# Designing a minibinder for an Acinetobacter HTH araC/xylS-type domain-containing protein

The target, an HTH araC/xylS-type domain-containing protein from Acinetobacter: MDFIELRLDYLHQHPADQSSLQQLAERVNLTERTLARYSQKELGMSLHEWRQRLKVMQAMSLLNAAHSVESIAFDLGYANASAFINMFKRWMGSTPDQFRKRYTVNE

The starting binder: MEILKRIVDFFLSFAGGDGEEAYRRALELIEKGKKKEVERLFKKAYRKIKKNPRYKSQSPYFEQQYKILLKIYRKIVKERA

Co-folded model of the target and the binder:
């Protein structure tokens, strides 16, 4: 495991972190171009896409644990519930509440 | 079905390796109703994720994600039966 993989643990441990690609590249002493190339090589996708998939996965876990949409948005670093709802809907094709109702709520 | 495809894509992308081929195979098995083979593939992908030291600090989230994937898959299979 190389240096960039070590720094990606930081992103997993800090889901609310809003660092730009430039700020992350500075933290690992790389250019943005080098970080982007490394992300494609090591992750098979952009670092931005990786971070979004991680947030969606974490959101699904929190929705399954009955956390409110507002609380989840805050925990994942979104400015408001609407921003989180839009992100979740774009990636999942349903709102967080629709997802919870269909797949996680005990009926 | 579209939500299941999205979750499978997300989950398998974390398992690394031959992701696009694994995703295509998963979709084929799901379409054919091969429930045991689908669940075996999900478990294999989960084991790869667990072994990856990159994800060590996120292990509880990946375990929950695996359980959610199974729950959603089984619900969809039941609805189509």

All structures here are predictions, and every binding outcome is computed from them, not measured.

## The binder's loop and helix 4

Round 1 puts lysine in place of Ser57 and threonine in place of Ile76, and computed binding stays about level. In the binder's loop, serine only grazes the target's Asp9, His12 and Gln13, while lysine settles against that Asp9. Either residue at position 76 just brushes the target's Tyr103. The starting design remains the baseline.

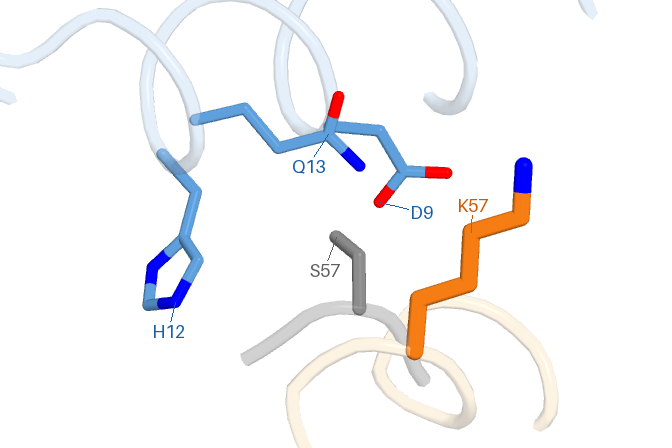
Lysine in place of binder Ser57 near target Asp9, His12 and Gln13, with the old side chain gray, the new one orange and the target's residues blue. Here and below, any dashes link polar atoms that lie close in one sampled model; only those that persist from model to model count as bonds in the text.

Round 2 tries asparagine in place of Gln65, and the binder is predicted to bind more tightly. Both side chains rest on the target's Met57, but asparagine also hydrogen bonds to its backbone. Being one methylene shorter probably positions the amide better. This becomes the baseline.

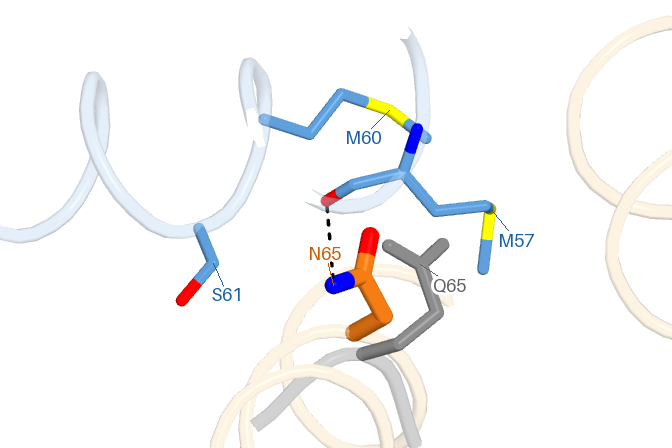
Asparagine in place of binder Gln65, with target Met57, Met60 and Ser61.

With alanine in place of Arg54 in round 3, computed binding hardly moves. Packing on the target's Leu43 fades and a backbone hydrogen bond to its His12 goes, though the binder's Ser57 picks up a bond to that histidine. Arginine seems dispensable here, but the baseline stays.

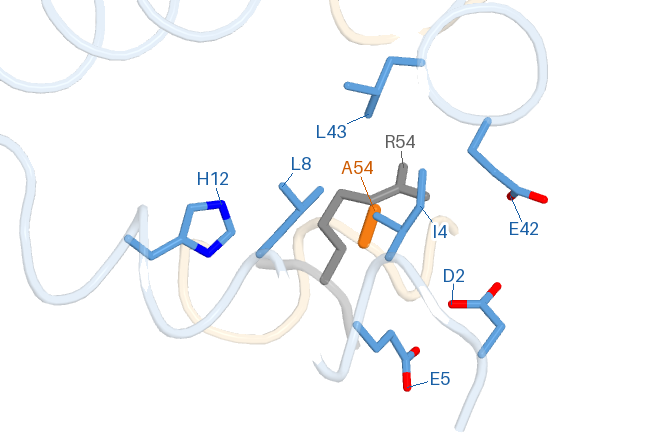
Alanine in place of binder Arg54, with target residues including Leu8, His12 and Leu43.

## Helices 1 and 4 around the target's methionines

In round 4, tyrosine in place of Phe14 is expected to hurt. The ring shifts from the target's Arg53 and Leu54 to its Trp50 and Met57, and neighboring hydrogen bonds to its Arg53, His12 and Trp50 disappear. The added hydroxyl may fit poorly in this largely nonpolar spot, and the mutation is dropped.

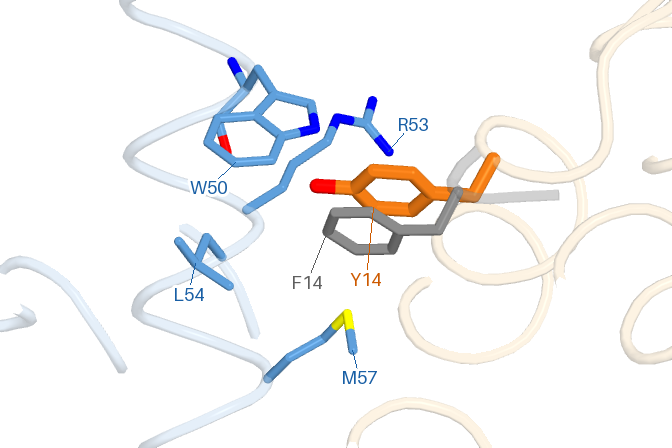
Tyrosine in place of binder Phe14, with target Trp50, Arg53, Leu54 and Met57.

Round 5 combines leucine in place of Tyr61 with valine in place of Ile72, and computed binding goes up. Tyrosine lies on the target's Gln58, Ser61 and Leu62, whereas leucine lies on its Met57 and Gln58. Valine keeps the target's Tyr103 but leaves its Phe99, and the binder's loop gains contacts with the target's Leu8. Smaller side chains may let the helix sit better, though neither is tested alone. Both enter the baseline.

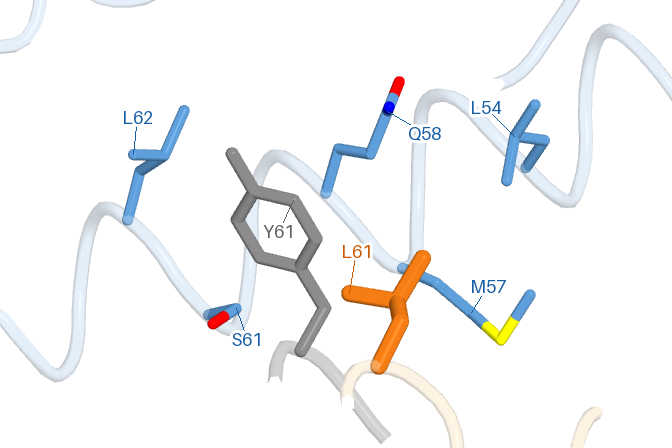
Leucine in place of binder Tyr61, with target Leu54, Met57, Gln58, Ser61 and Leu62.

Computed binding goes down in round 6, with glutamine in place of Arg6 and phenylalanine in place of Asn65. Glutamine loses arginine's hydrogen bonds to the backbone of the target's Arg90 and Trp91. Phenylalanine touches the target's Met57 and Met60 but cannot make asparagine's backbone bond. Either loss could matter, and neither mutation is kept.

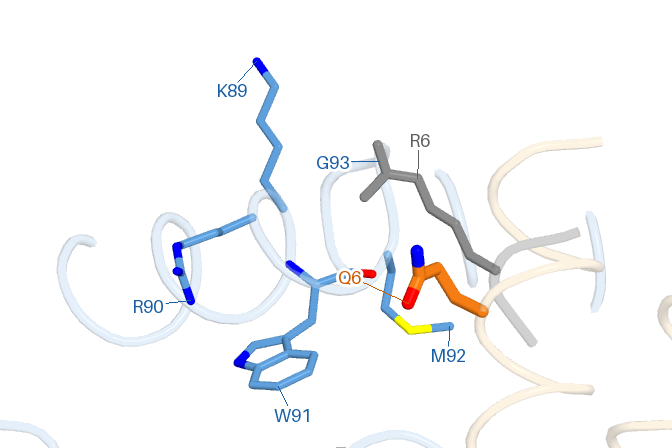
Glutamine in place of binder Arg6, with the target stretch from Lys89 to Gly93.

Round 7 uses valine in place of both Arg6 and Ile68, with no clear change in computed binding. Arginine's bonds vanish again, while Val68 keeps the target's Met60 and Asn64 and adds its Phe99. Unless that gain masks a loss, Asn65 looks like the costlier removal in round 6. The baseline holds.

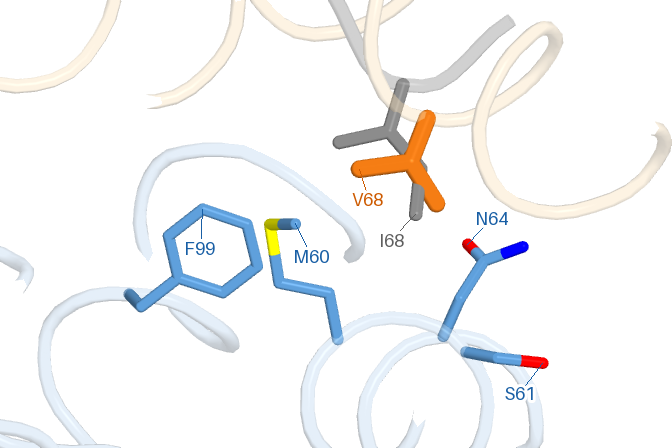
Valine in place of binder Ile68, with target Met60, Ser61, Asn64 and Phe99.

Tyrosine in place of Arg6 and methionine in place of Tyr55 are predicted to bind about as well as the baseline in round 8, and are set aside. Tyr6 trades hydrogen bonds for packing on the target's Val56, Trp91 and Met92, while the binder's Phe10 loses the target's Val56 and Arg53. Met55 keeps the target's Trp50 but not its Leu8. Gains and losses may simply cancel.

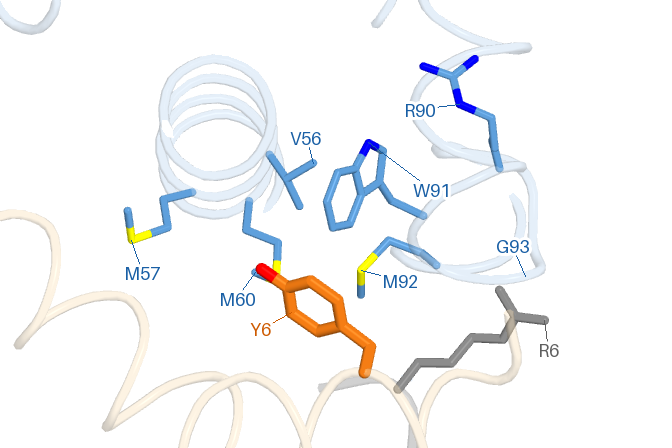
Tyrosine in place of binder Arg6, with target residues including Val56, Trp91 and Met92.

Round 9 brings threonine in place of Ile7 and tryptophan in place of Phe14, and computed binding is essentially unchanged. Threonine still meets the target's Met92, and tryptophan covers the target's Trp50, Arg53 and Met57 just as phenylalanine now does. There appears to be room for a larger ring, but the baseline stays.

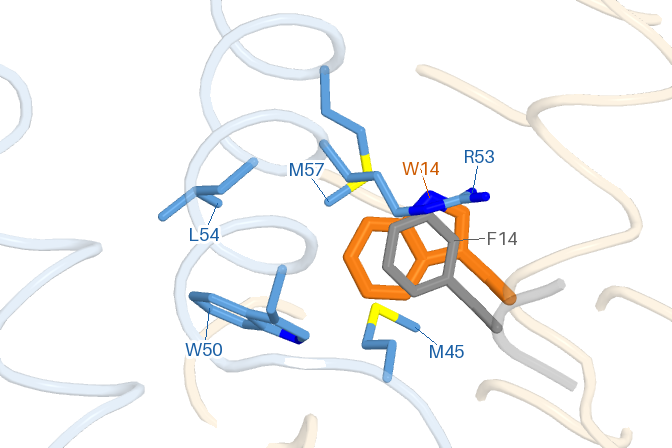
Tryptophan in place of binder Phe14, with target residues including Trp50, Arg53 and Met57.

Lysine in place of Phe10, in round 10, is expected neither to help nor to hurt. It gives up the target's Arg53, Met57 and Met60, but packs against its Val56, Trp91 and Met92 and hydrogen bonds to the backbone of that Trp91. The long aliphatic stem and new bond perhaps compensate for the ring. Phe10 is retained.

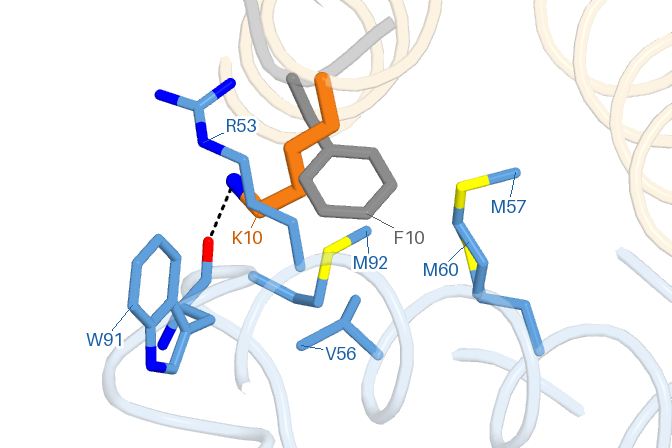
Lysine in place of binder Phe10, with target residues including Val56, Trp91 and Met92.

## The loop and the target's N-terminal helix

Round 11 tests leucine in place of Tyr55, and computed binding holds steady. Like methionine, leucine keeps the target's Trp50 and loses its Leu8, so a ring seems optional here. The baseline is unchanged.

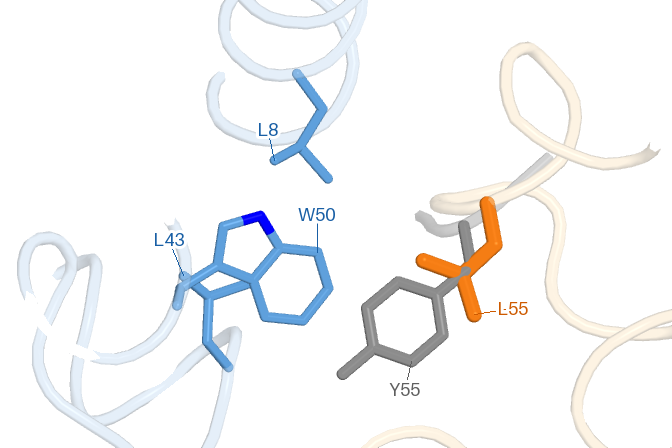
Leucine in place of binder Tyr55, with target Leu8, Leu43 and Trp50.

With isoleucine in place of Tyr55 and leucine in place of Lys71, round 12 is predicted to bind more weakly. Isoleucine, branched close to the backbone, scarcely reaches the target's Trp50, and leucine cannot replace lysine's hydrogen bond to the target's Asn64. The two losses cannot be separated, and both mutations are discarded.

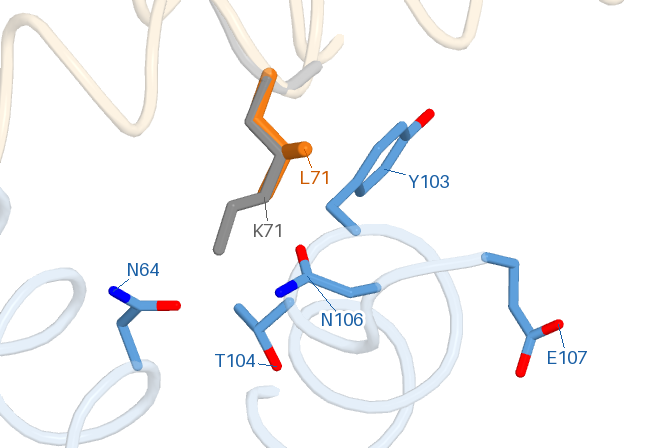
Leucine in place of binder Lys71, with target residues including Asn64, Tyr103 and Thr104.

Round 13 pairs valine in place of Arg54 with lysine in place of Ser57, and the pair is expected to help. Arginine's salt bridges to the target's Asp2 and Glu42 give way to valine packing on its Ile4, Glu5 and Leu43. Lysine replaces a backbone hydrogen bond to the target's His12 with a salt bridge to its Asp9. The Lys57 pairing in round 1 was neutral, so the gain may depend on valine or on the intervening mutations. Both join the baseline.

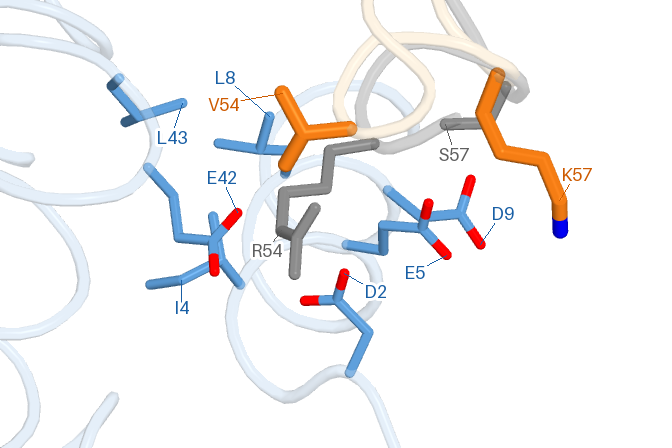
Valine and lysine in place of binder Arg54 and Ser57, with target residues including Ile4, Asp9 and Leu43.

## The central patch and its flanks

In round 14, proline in place of Leu61 sends computed binding sharply down. Proline keeps the target's His12 but loses its Met57 and Gln58, and the binder's loop slips off the target's Ile4. Its rigid ring may also distort the binder's helix 4. Leucine stays.

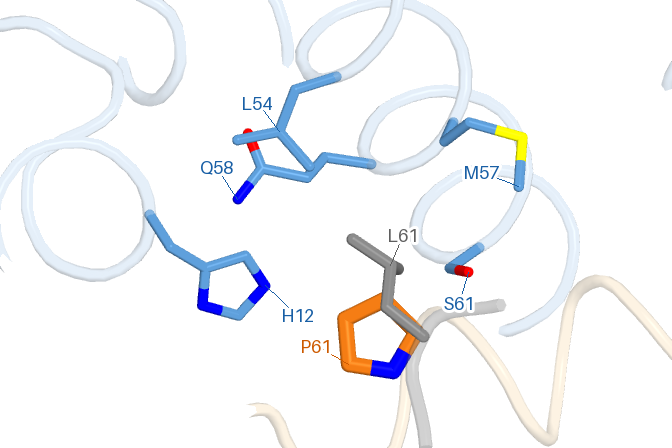
Proline in place of binder Leu61, with target residues including His12, Met57 and Gln58.

Round 15, with tyrosine in place of Phe10 and glutamine in place of Asn65, is predicted to bind much more weakly and is dropped. Tyrosine loses the target's Trp91, while glutamine keeps the backbone bond to the target's Met57 and adds a bond to its Ser61. These contacts hardly explain so large a fall. Glutamine also trailed asparagine in round 2, hinting that length matters beyond the bond itself, but tyrosine may contribute.

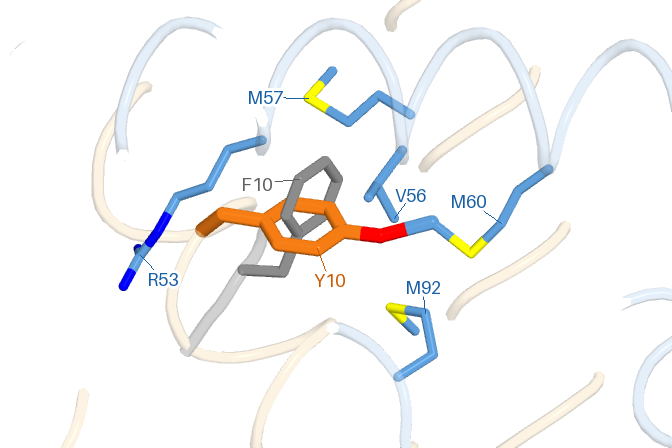
Tyrosine in place of binder Phe10, with the old binder laid onto the new pose beside target Arg53, Val56, Met57, Met60 and Met92.

Lysine in place of Arg6 and serine in place of Leu69 are expected to hurt badly in round 16. Lysine preserves the bond to the backbone of the target's Arg90, and Leu69 has no consistent target contact to lose, so contacts say little. Since position 6 tolerated valine and tyrosine in other pairs, serine may be weakening the binder's own packing. Neither is kept.

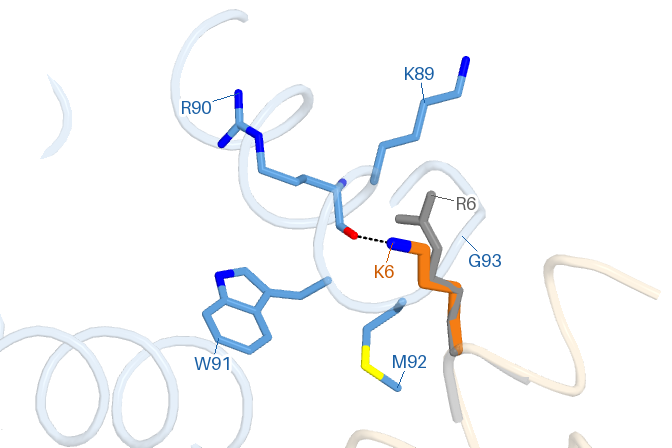
Lysine in place of binder Arg6, with the target stretch from Lys89 to Gly93.

Round 17 puts isoleucine in place of Phe14, and computed binding goes down steeply. Isoleucine retains the target's Met57 but loses its Trp50 and Arg53, as though hydrophobicity is not enough without a broad, flat ring. Phenylalanine stays.

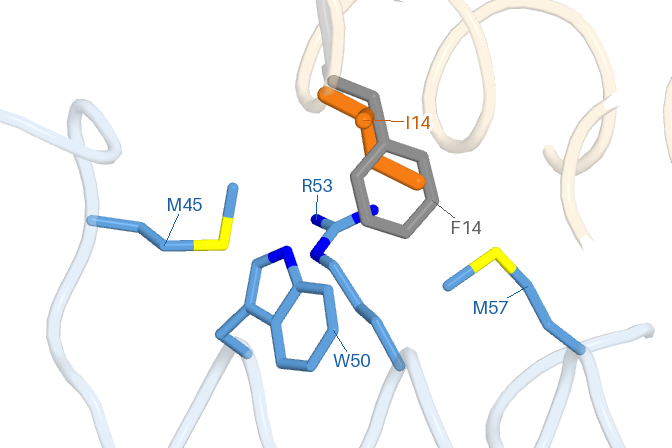
Isoleucine in place of binder Phe14, with target Met45, Trp50, Arg53 and Met57.

With valine in place of Ile3, round 18 is predicted to bind more tightly. Isoleucine by now only skims the target's Met92 and Ser94, whereas valine rests on its Phe99 and Tyr103. The smaller side chain probably fits this aromatic corner better, and it enters the baseline.

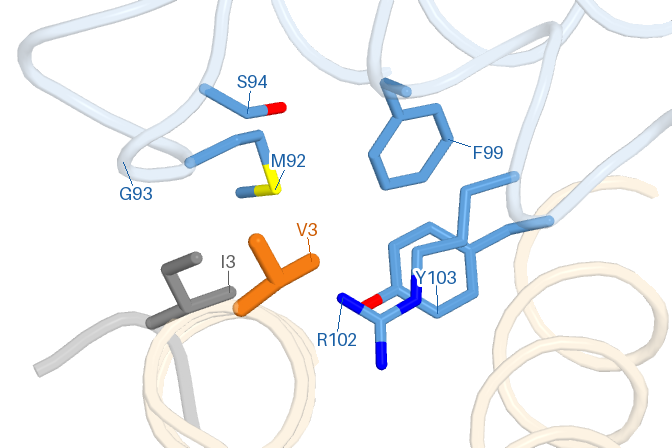
Valine in place of binder Ile3, with target residues including Met92, Ser94, Phe99 and Tyr103.

In round 19, arginine in place of the binder's Gln58 is expected to hurt considerably. It keeps the target's His12 and Trp50 and adds a hydrogen bond to the backbone of its Leu8. However, the binder's Val54 loses the target's Ile4, and its Tyr55 loses the target's Leu8, suggesting that the bulkier residue displaces the loop. The mutation is dropped.

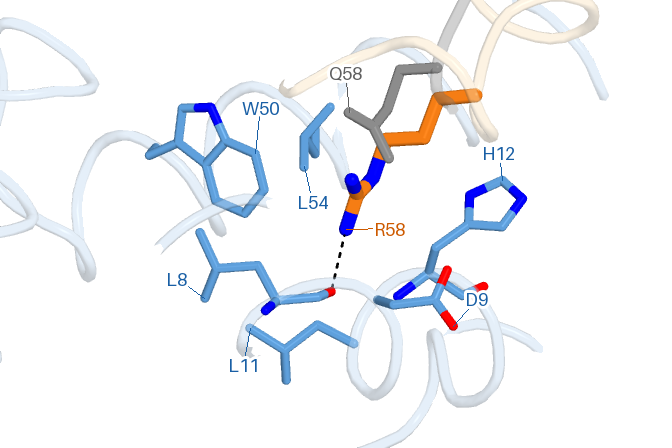
Arginine in place of binder Gln58, with target residues including Leu8, His12 and Trp50.

## What this target wants

The best design is the round 18 baseline, carrying Val3, Val54, Lys57, Leu61, Asn65 and Val72. It has a confidently modelled interface and is predicted to bind far more tightly than the start.

Its sequence: MEVLKRIVDFFLSFAGGDGEEAYRRALELIEKGKKKEVERLFKKAYRKIKKNPVYKKQSPLFEQNYKILLKVYRKIVKERA

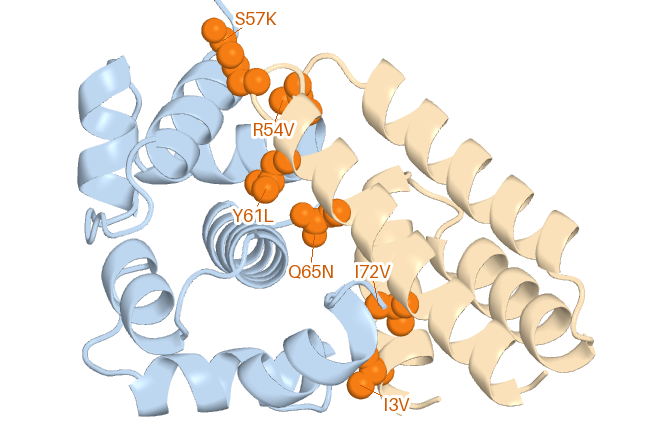
The final complex, with the target pale blue, the binder pale orange and side chains that differ from the start as orange spheres.

The predictions favor a nonpolar center around the target's Trp50, Met57 and Met60, covered by the binder's Phe10, Phe14, Leu61 and Phe62. Position 14 prefers phenylalanine or perhaps tryptophan, while position 10 also accepts lysine. Position 65 suits a short amide that bonds to the backbone of the target's Met57.

On one flank, the models favor valines at binder positions 3 and 72 against the target's Phe99 and Tyr103. On the other, they favor Val54 against the target's Ile4 and Leu43, together with Lys57 beside its Asp9, and a side chain at 55 that reaches its Trp50. Binder position 6 appears fairly tolerant.

The predictions argue against tyrosine or isoleucine at binder position 14, proline at 61 and arginine at 58. On the less certain evidence of paired mutations, they also favor leaving the binder's Leu69 and Lys71 alone and avoiding tyrosine at 10 and isoleucine at 55.